The target was the GB1/RHD3-type G domain of the SEY1 homolog from Cryptosporidium hominis. Its binding site was a largely hydrophobic surface of helices and strands, bordered by loops and several basic side chains.

Target sequence: TLGFNVISILGCQSTGKSTLLNALFDTHFKVLDKLTSGYCQTTKGLWLGCGTESFNSPILIWDVEGTDSLERGEDRATFENRAALFSLAVSDCMILNIPLMNLTTYSSSNFGLLKTILNSWFSLKLDQNGITRGNIRKTTLLFAVRDITINDNDEMLGRKVVQILDLLWRQVAESQNSLGNQIPASFSDIFEVKVYGIPSLPNDYDGFKQVVAAIRYDLTTSILPKDYTRRIP

Starting minibinder, 72 residues: SEEAYKARLKELMAELEVAFKNGDMAEAREYLMAYAAIVAIMPKNGSDQEELAEFLEDLFERFDELVKERNQ

The two are predicted to dock like this:
Amino acid sequence: TLGFNVISILGCQSTGKSTLLNALFDTHFKVLDKLTSGYCQTTKGLWLGCGTESFNSPILIWDVEGTDSLERGEDRATFENRAALFSLAVSDCMILNIPLMNLTTYSSSNFGLLKTILNSWFSLKLDQNGITRGNIRKTTLLFAVRDITINDNDEMLGRKVVQILDLLWRQVAESQNSLGNQIPASFSDIFEVKVYGIPSLPNDYDGFKQVVAAIRYDLTTSILPKDYTRRIP
Amino acid sequence: SEEAYKARLKELMAELEVAFKNGDMAEAREYLMAYAAIVAIMPKNGSDQEELAEFLEDLFERFDELVKERNQ
Repeated sequence: TLGFNVISILGCQSTGKSTLLNALFDTHFKVLDKLTSGYCQTTKGLWLGCGTESFNSPILIWDVEGTDSLERGEDRATFENRAALFSLAVSDCMILNIPLMNLTTYSSSNFGLLKTILNSWFSLKLDQNGITRGNIRKTTLLFAVRDITINDNDEMLGRKVVQILDLLWRQVAESQNSLGNQIPASFSDIFEVKVYGIPSLPNDYDGFKQVVAAIRYDLTTSILPKDYTRRIP
Repeated sequence: SEEAYKARLKELMAELEVAFKNGDMAEAREYLMAYAAIVAIMPKNGSDQEELAEFLEDLFERFDELVKERNQ
């Protein structure tokens, strides 16, 4: 039997989500097709791939087609909400591919995905399954903040992300409280948050590769659970 | 064998439905992940990629239905 972990990647398509995915997993989608299993796609913009031996265990990867596109109409927004809910349900780690400009410029459209993720915790009724008692492991939200400049550092970006999450959590919690749901005090009670600033590949190739390597190291050593009961039958 | 994998997918879907009805989301997550893992490792023989995509679509759609039913 073989244990595995699950990662979802969501967020802005136009900032090279596929490039990040391939860099994190060493273009192993091509290698995975030869060694472990094929890549499978739904017609609704969900892709499933499989990680390889470059990690401690196999990694299943859900690639969610761009959440920043409005070109496909209202059905696309509905899909994005449903995909975020699904991703929260199945993932040990959700990677959020976010352009720097979206983080530094407050906009409701920039944060709709985040609000959906926060609301999805309530829709899945995860608190009823004893998350505070450790029955369900907290999902890690990994913010991959793209195209940072020399003036941006991880501590500053981290504080900004926490400020945004605190604001959104209060909005979501107030709404859920009026519906009679039990409310955790903070988003940090239900999620782990990691923030990485990623330089532009064309402008700082070495910096890009260094951050990608750091993320891969953190995924294998601390972010993804190692003592799980999941097994491929 | 391919038939064994498909039988297992049917079993996992049934177990997922039971877990949702019982409110056991830790168990439901295990069944969701196992289903996806089996689809990811199922043998591929040319034209079967569309069938594998249909299994994933069925999982996604059924998951969405189960969440909606539970929240009513």

The binder's second helix lay across target Phe4, Trp62 and Val90, and its third ran past target Thr43, Arg82, Phe86 and Lys125. All structures and outcomes here were computed, not measured. Each mutant was made from, and compared with, the best binder so far, called the template.

## Mutant 1: positions 30 and 37

Glycine in place of Glu30, with leucine in place of Ala37, left the ranking about the same, and the template stayed. The leucine added target Leu60 to its contacts with Phe4 and Ile232, while the glycine gave up a salt bridge to target Arg230. Gain and loss may have cancelled, or both may have mattered little.

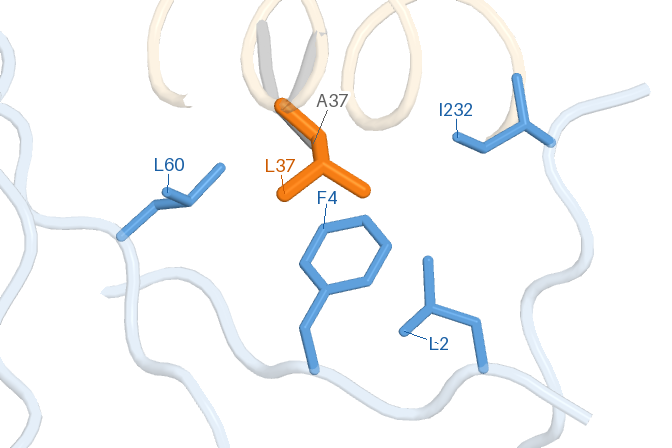
Leucine in place of Ala37 near target Phe4, Leu60 and Ile232, with the old side chain gray, the new orange and the target blue. Dashes in these pictures mark polar contacts in a single prediction; only those that persist from model to model count as bonds in the text.

## Mutant 2: positions 38 and 39

Tyrosine in place of Ile38 and leucine in place of Val39 ranked far worse. The tyrosine settled against target Pro233, and position 39 still only grazed target Cys40. Binder Glu30 lost its salt bridge and Arg29 gained one, changes that hardly explained so large a drop.

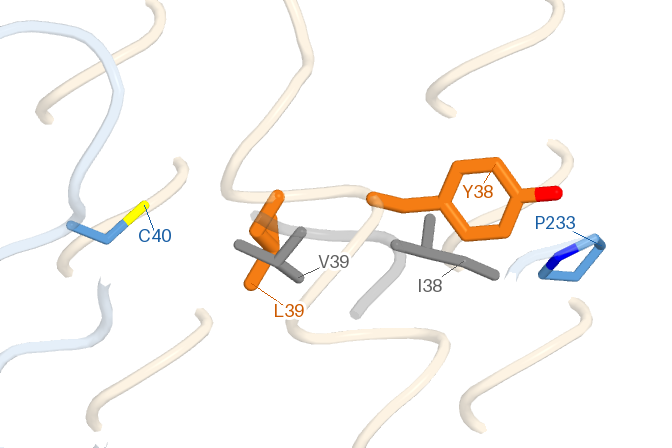
Tyrosine in place of Ile38 and leucine in place of Val39, with target Cys40 and Pro233.

## Mutant 3: positions 30 and 60

Glycine in place of Glu30, now with valine in place of Phe60, was expected to reduce affinity. The phenylalanine ring had reached target Leu46, Phe79, Arg82, Ala83 and Phe86, whereas valine kept only Arg82 and Phe86. An underfilled pocket was a plausible cause on this template, though the salt bridge to target Arg230 also disappeared.

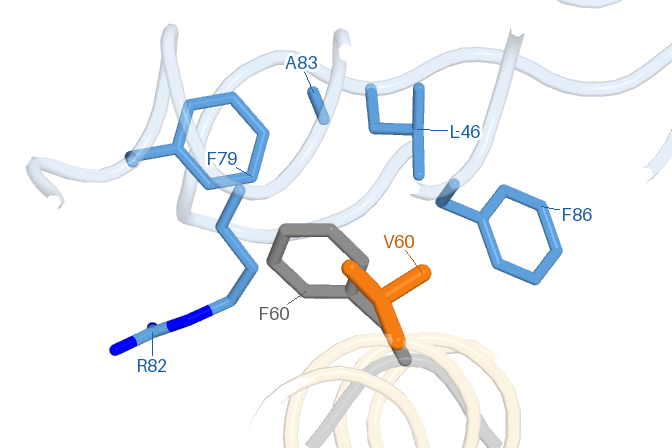
Valine in place of Phe60 among target Leu46, Phe79, Arg82 and Phe86.

## Mutant 4: positions 33 and 60

With arginine in place of Met33 and valine in place of Phe60, the ranking barely moved. Arginine preserved packing against target Phe4, Val6 and Val90 while adding backbone hydrogen bonds and a salt bridge to target Asp92. These may have offset the loss of the ring.

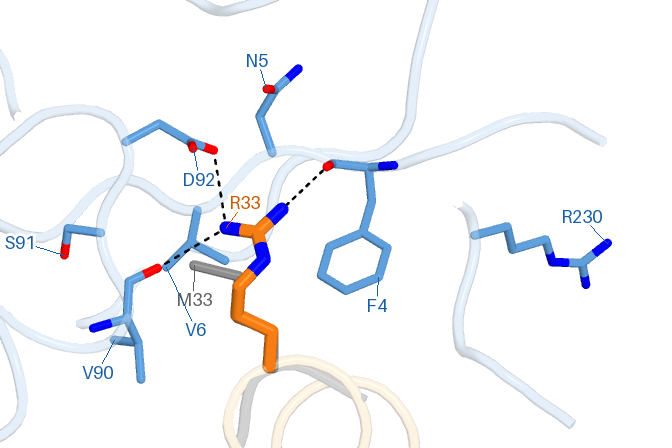
Arginine in place of Met33 near target Phe4, Val90 and Asp92.

## Mutant 5: positions 25 and 41

Glutamine in place of Met25 and tryptophan in place of Ile41 were about level with the template by the score. The indole spread from target Ile232 onto Phe4, Cys50, Pro58 and Leu60, while position 25 lost target Asn129. Broader hydrophobic coverage brought no net benefit in this pairing.

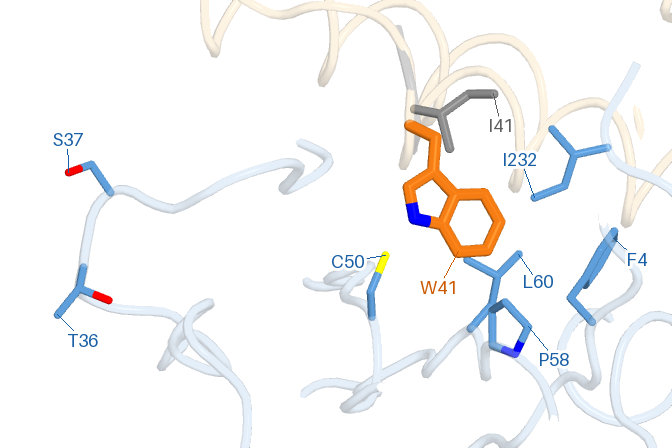
Tryptophan in place of Ile41 near target Phe4, Cys50, Pro58 and Ile232.

## Mutant 6: positions 30 and 57

Glycine in place of Glu30 together with aspartate in place of Glu57 ranked higher, and this became the template. Glu57 had hydrogen-bonded to target Thr43. The shorter aspartate kept that bond, added one to the Thr43 backbone and nestled against target Thr42 and Thr43. Since Gly30 made no lasting contact, the closer fit to this polar loop was the likelier cause, although neither edit was tested alone.

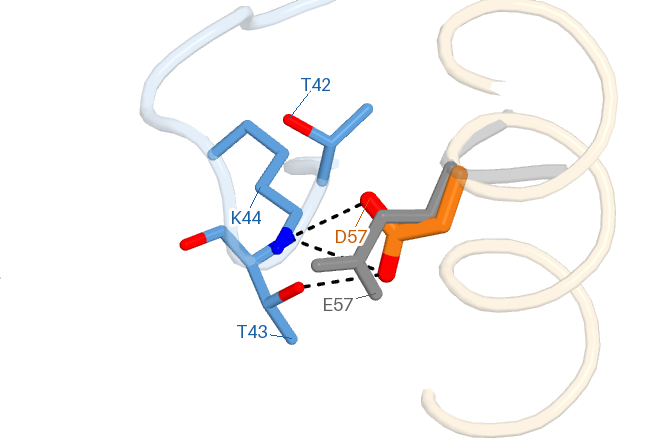
Aspartate in place of Glu57 beside target Thr42, Thr43 and Lys44.

## Mutant 7: positions 33 and 60

On the new template, arginine in place of Met33 and valine in place of Phe60 again left predicted affinity about unchanged. Arginine paired with target Asp92 but also sat near the like charge of Arg230. Valine lost target Lys44, Phe79 and Ala83, suggesting another exchange of packing for polar bonds.

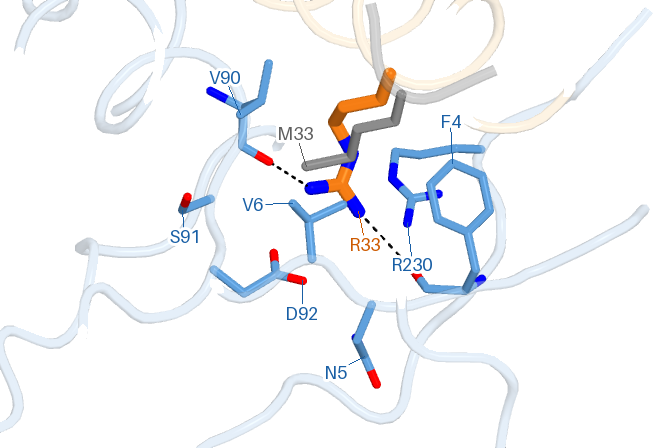
Arginine in place of Met33 near target Phe4, Asp92 and Arg230.

## Mutant 8: positions 23 and 70

Leucine in place of Gly23 and serine in place of Arg70 ranked far lower. The binder could not be placed reliably, so its new contacts were unknown. Arg70 had hydrogen-bonded to the backbone of target Leu124, while Gly23 sat in a binder loop. Glycine allows backbone angles that leucine disfavors, so loop strain was one possibility.

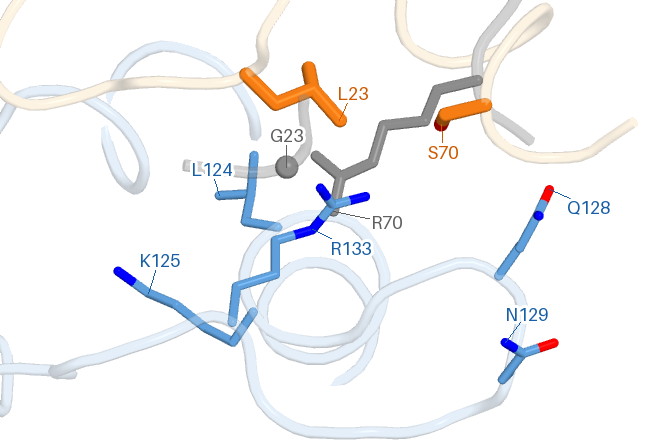
Serine in place of Arg70 and leucine in place of Gly23, with target Leu124, Lys125 and Asn129.

## Mutant 9: positions 37 and 70

Leucine in place of Ala37 and alanine in place of Arg70 made little difference to the ranking. Leucine added target Leu60 and Ile232, although binder Met33 lost some packing. Ala70 gave up the bond to target Leu124 but bonded to Lys125 through its own backbone. This tolerance suggested that the loop edit had been the previous mutant's larger problem.

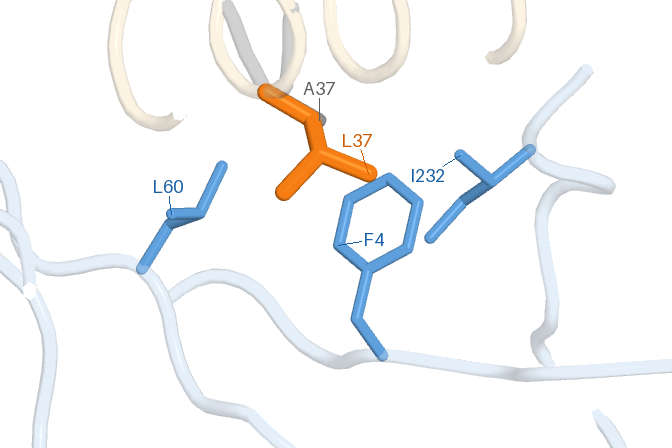
Leucine in place of Ala37 near target Phe4, Leu60 and Ile232.

## Mutant 10: positions 23 and 60

Asparagine in place of Gly23 and valine in place of Phe60 were predicted to destabilize the complex. Asparagine found no steady partner, valine again lost target Lys44, Phe79 and Ala83, and binder Glu61 lost its salt bridges to target Lys44 and Arg82. Either the altered loop or the thinner contacts could have been responsible.

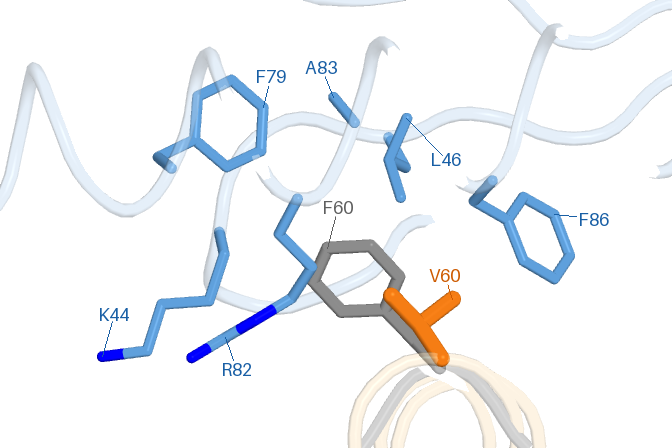
Valine in place of Phe60 among target Lys44, Phe79, Ala83 and Phe86.

## Mutant 11: positions 60 and 63

With tyrosine in place of both Phe60 and Phe63, the design was far inferior by the score. Position 60 lost target Phe79, Arg82 and Ala83, position 63 lost target Leu85, Ala89 and Leu124, and the binder shifted. Burying an unpaired hydroxyl is costly, which may have driven one or both rings from their seats.

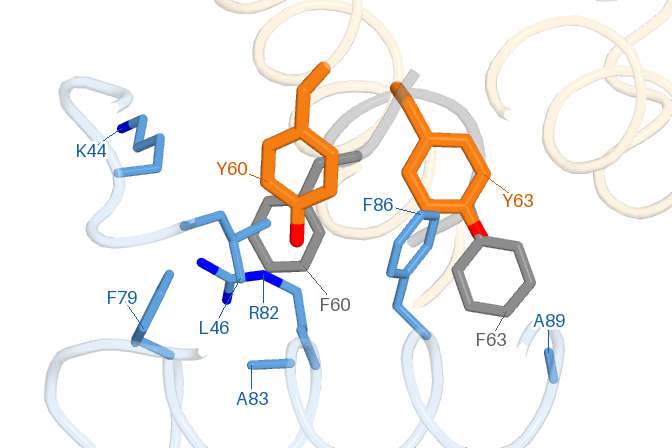
Tyrosine in place of Phe60 and Phe63 near target Leu46, Arg82, Phe86 and Ala89.

## Mutant 12: positions 34 and 36

Glutamate in place of Ala34 and leucine in place of Ala36 were expected to enhance affinity, and both were carried forward. Alanine at 36 had rested on target Trp62, whereas leucine reached Val90, perhaps filling spare hydrophobic space. Glu34 only brushed the target, though its charge may have suited nearby target Arg230. Salt bridges also formed from binder Glu27 and Arg29 to target Arg230 and Asp92, respectively.

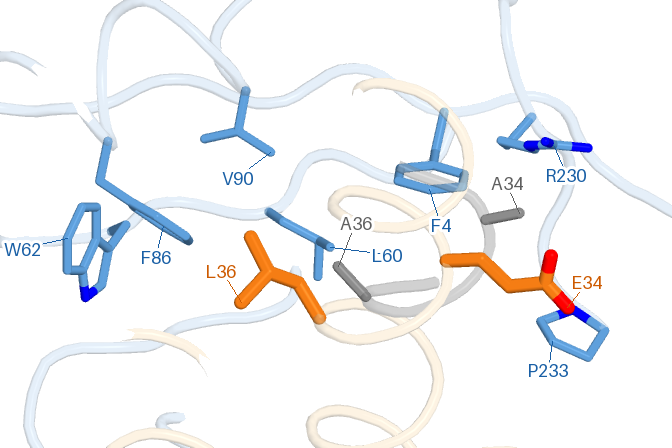
Leucine in place of Ala36 and glutamate in place of Ala34, with target Trp62, Val90 and Arg230.

## Mutant 13: positions 20 and 60

Valine in place of both Phe20 and Phe60 ranked better and gave the next template. Val60 exchanged target Phe79 and Ala83 for Leu46 and Trp62, keeping Arg82 and Phe86. Position 20, in the first helix, had no steady target contact before or after. Earlier Val60 mutants had been level or worse, so the gain may have come indirectly from Val20, or from a better fit of Val60 once binder Leu36 was present.

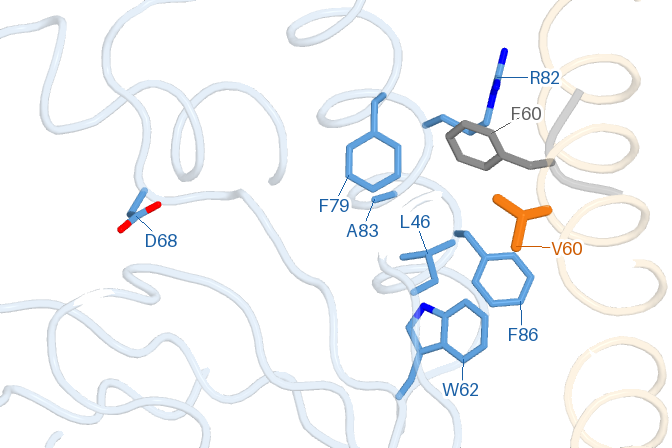
Valine in place of Phe60 among target Leu46, Trp62, Arg82 and Phe86.

## Mutant 14: positions 33 and 37

Lysine in place of Met33 and glycine in place of Ala37 ranked alongside the template. Lysine bonded to target Asp92, Tyr228 and the Phe4 backbone, but binder Arg29 lost its own bridge to Asp92, and glycine lost most of the contact with Phe4. The salt bridge had apparently just changed hands.

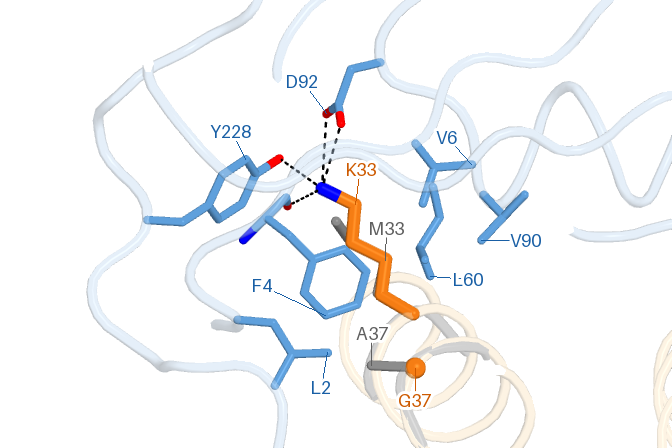
Lysine in place of Met33 and glycine in place of Ala37, with target Phe4, Asp92 and Tyr228.

## Mutant 15: positions 59 and 70

Valine in place of Leu59 and alanine in place of Arg70 had little predicted effect on stability of the complex. Valine still reached target Phe86. Alanine gave up the hydrogen bonds to the backbone of target Ser123 and Leu124, so these seemed dispensable, or were offset by new contacts around binder Gly23, Met25 and Ala26.

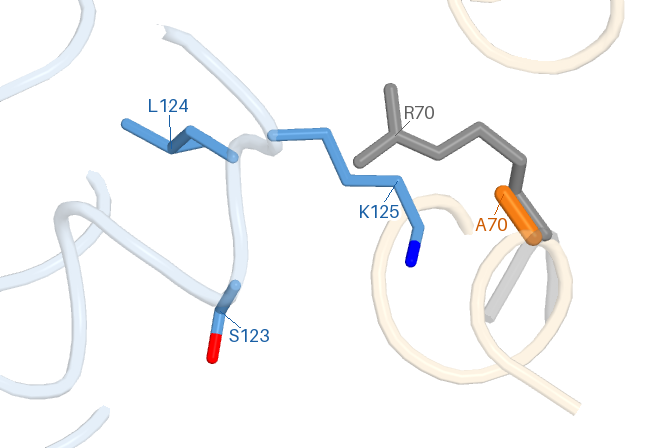
Alanine in place of Arg70 beside target Ser123, Leu124 and Lys125.

## Mutant 16: positions 8 and 36

Aspartate in place of Arg8 and tryptophan in place of Leu36 were predicted to destabilize the complex greatly. The indole added target Val6, Leu48 and Leu60, but the binder moved and its Asp64 lost the salt bridge to target Arg82. Tryptophan was probably too bulky for this central position, although Asp8, without steady target contact, might have disturbed the binder's own fold.

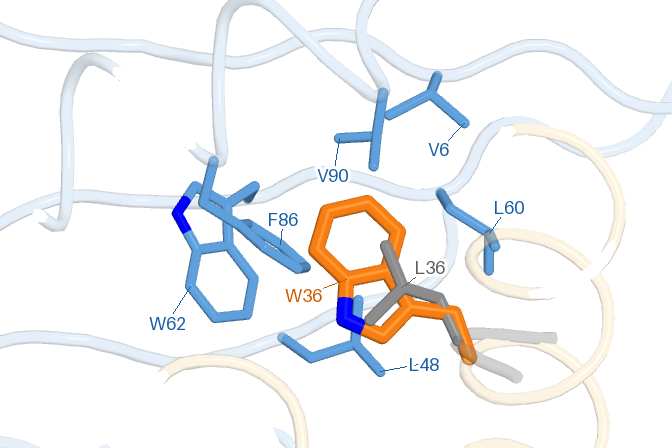
Tryptophan in place of Leu36 among target Val6, Leu48, Trp62 and Val90.

## Mutant 17: positions 5 and 64

The mutant with tryptophan in place of Tyr5 and serine in place of Asp64 ranked lower. Serine still touched target Arg82 but could not pair with its charge. Trp5 gained packing on target Pro233 as binder Ile38 lost it. Either change may have contributed.

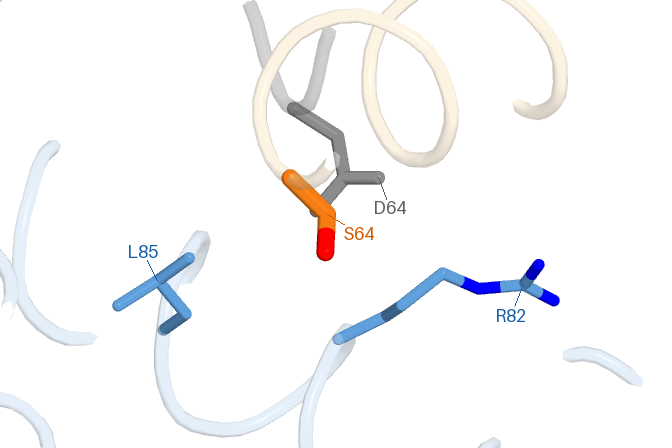
Serine in place of Asp64 near target Arg82 and Leu85.

## Mutant 18: positions 27 and 32

Glutamine in place of Glu27 and tyrosine in place of Leu32 were inferior by the score. Position 27 had no steady partner in either form. Tyrosine added a hydrogen bond to the backbone of target Ala89, but binder Leu36 lost target Phe86 and Val90, suggesting that the ring crowded its neighbor one helical turn away.

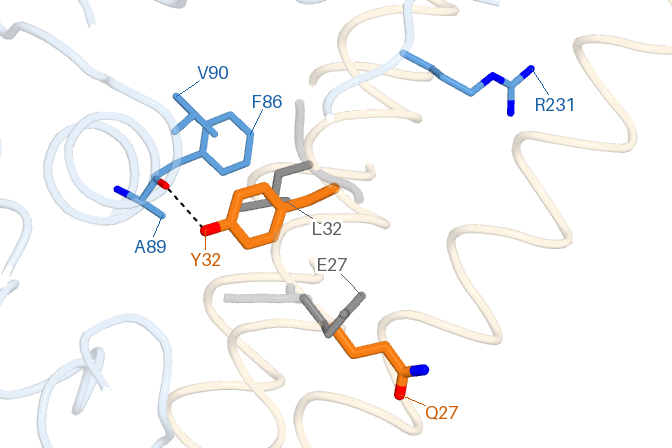
Tyrosine in place of Leu32 and glutamine in place of Glu27, with target Phe86, Ala89 and Val90.

## Mutant 19: positions 26 and 61

Asparagine in place of Ala26 and tryptophan in place of Glu61 ranked about the same and were not kept. Asparagine only skimmed target Ile136. Tryptophan lay against target Arg82 while binder Asp64 lost its salt bridge there, so aromatic contact with the arginine may have substituted for the charge pair.

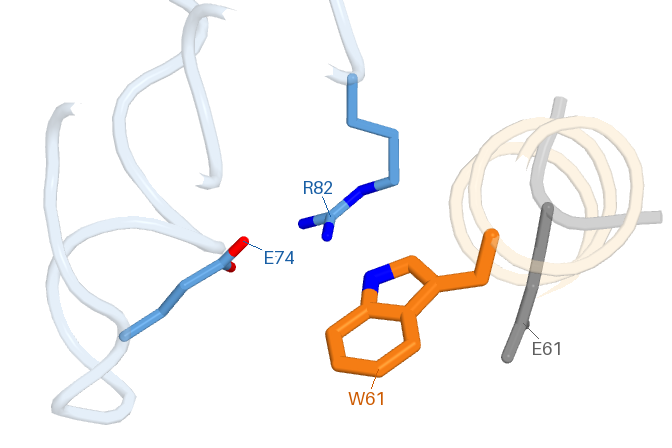
Tryptophan in place of Glu61 near target Glu74 and Arg82.

## The best design and what the target favored

Mutant 13 was the best overall and ranked far higher than the start. It carried Val20, Gly30, Glu34, Leu36, Asp57 and Val60, which arrived in pairs, so their individual contributions remained uncertain.

Final sequence: SEEAYKARLKELMAELEVAVKNGDMAEARGYLMEYLAIVAIMPKNGSDQEELAEFLDDLVERFDELVKERNQ

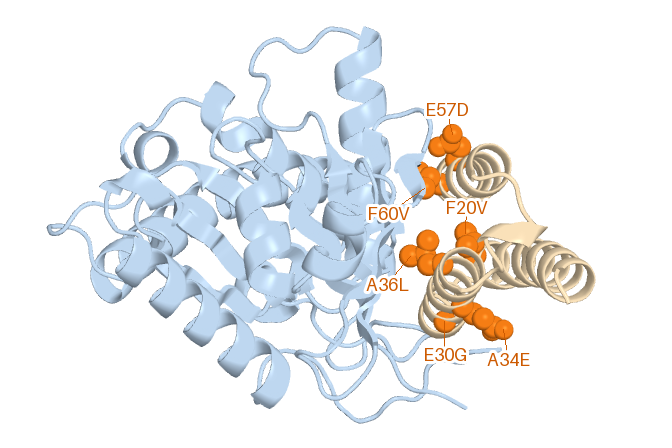
The final complex, with the target pale blue, the binder pale orange and side chains that differ from the start as orange spheres.

The predictions favored a hydrophobic center of moderate bulk. Binder Leu32, Leu36, Leu56, Leu59, Val60 and Phe63 covered the surface around target Leu48, Trp62, Phe86 and Val90. Leucine suited positions 32 and 36, while position 60 took phenylalanine or valine depending on the rest of the binder. Position 33 accepted the long, flexible chains of methionine, arginine or lysine over target Phe4 and Val6.

Around that center, the favored designs matched polar partners: binder Asp57 with target Thr42 and Thr43, binder Arg29 with target Asp92, and binder Asp64 with target Arg82. Binder positions 37, 41 and 70 appeared more forgiving.

The predictions argued against tryptophan at 36, tyrosine at 32, tyrosines at 60 and 63 together, larger residues at 38 and 39 together, serine at 64 and replacement of the loop's Gly23, though each was seen only in a double mutant. Across the series, extra contacts were a poor guide to predicted affinity, and preserving the fit of neighboring side chains seemed to matter more.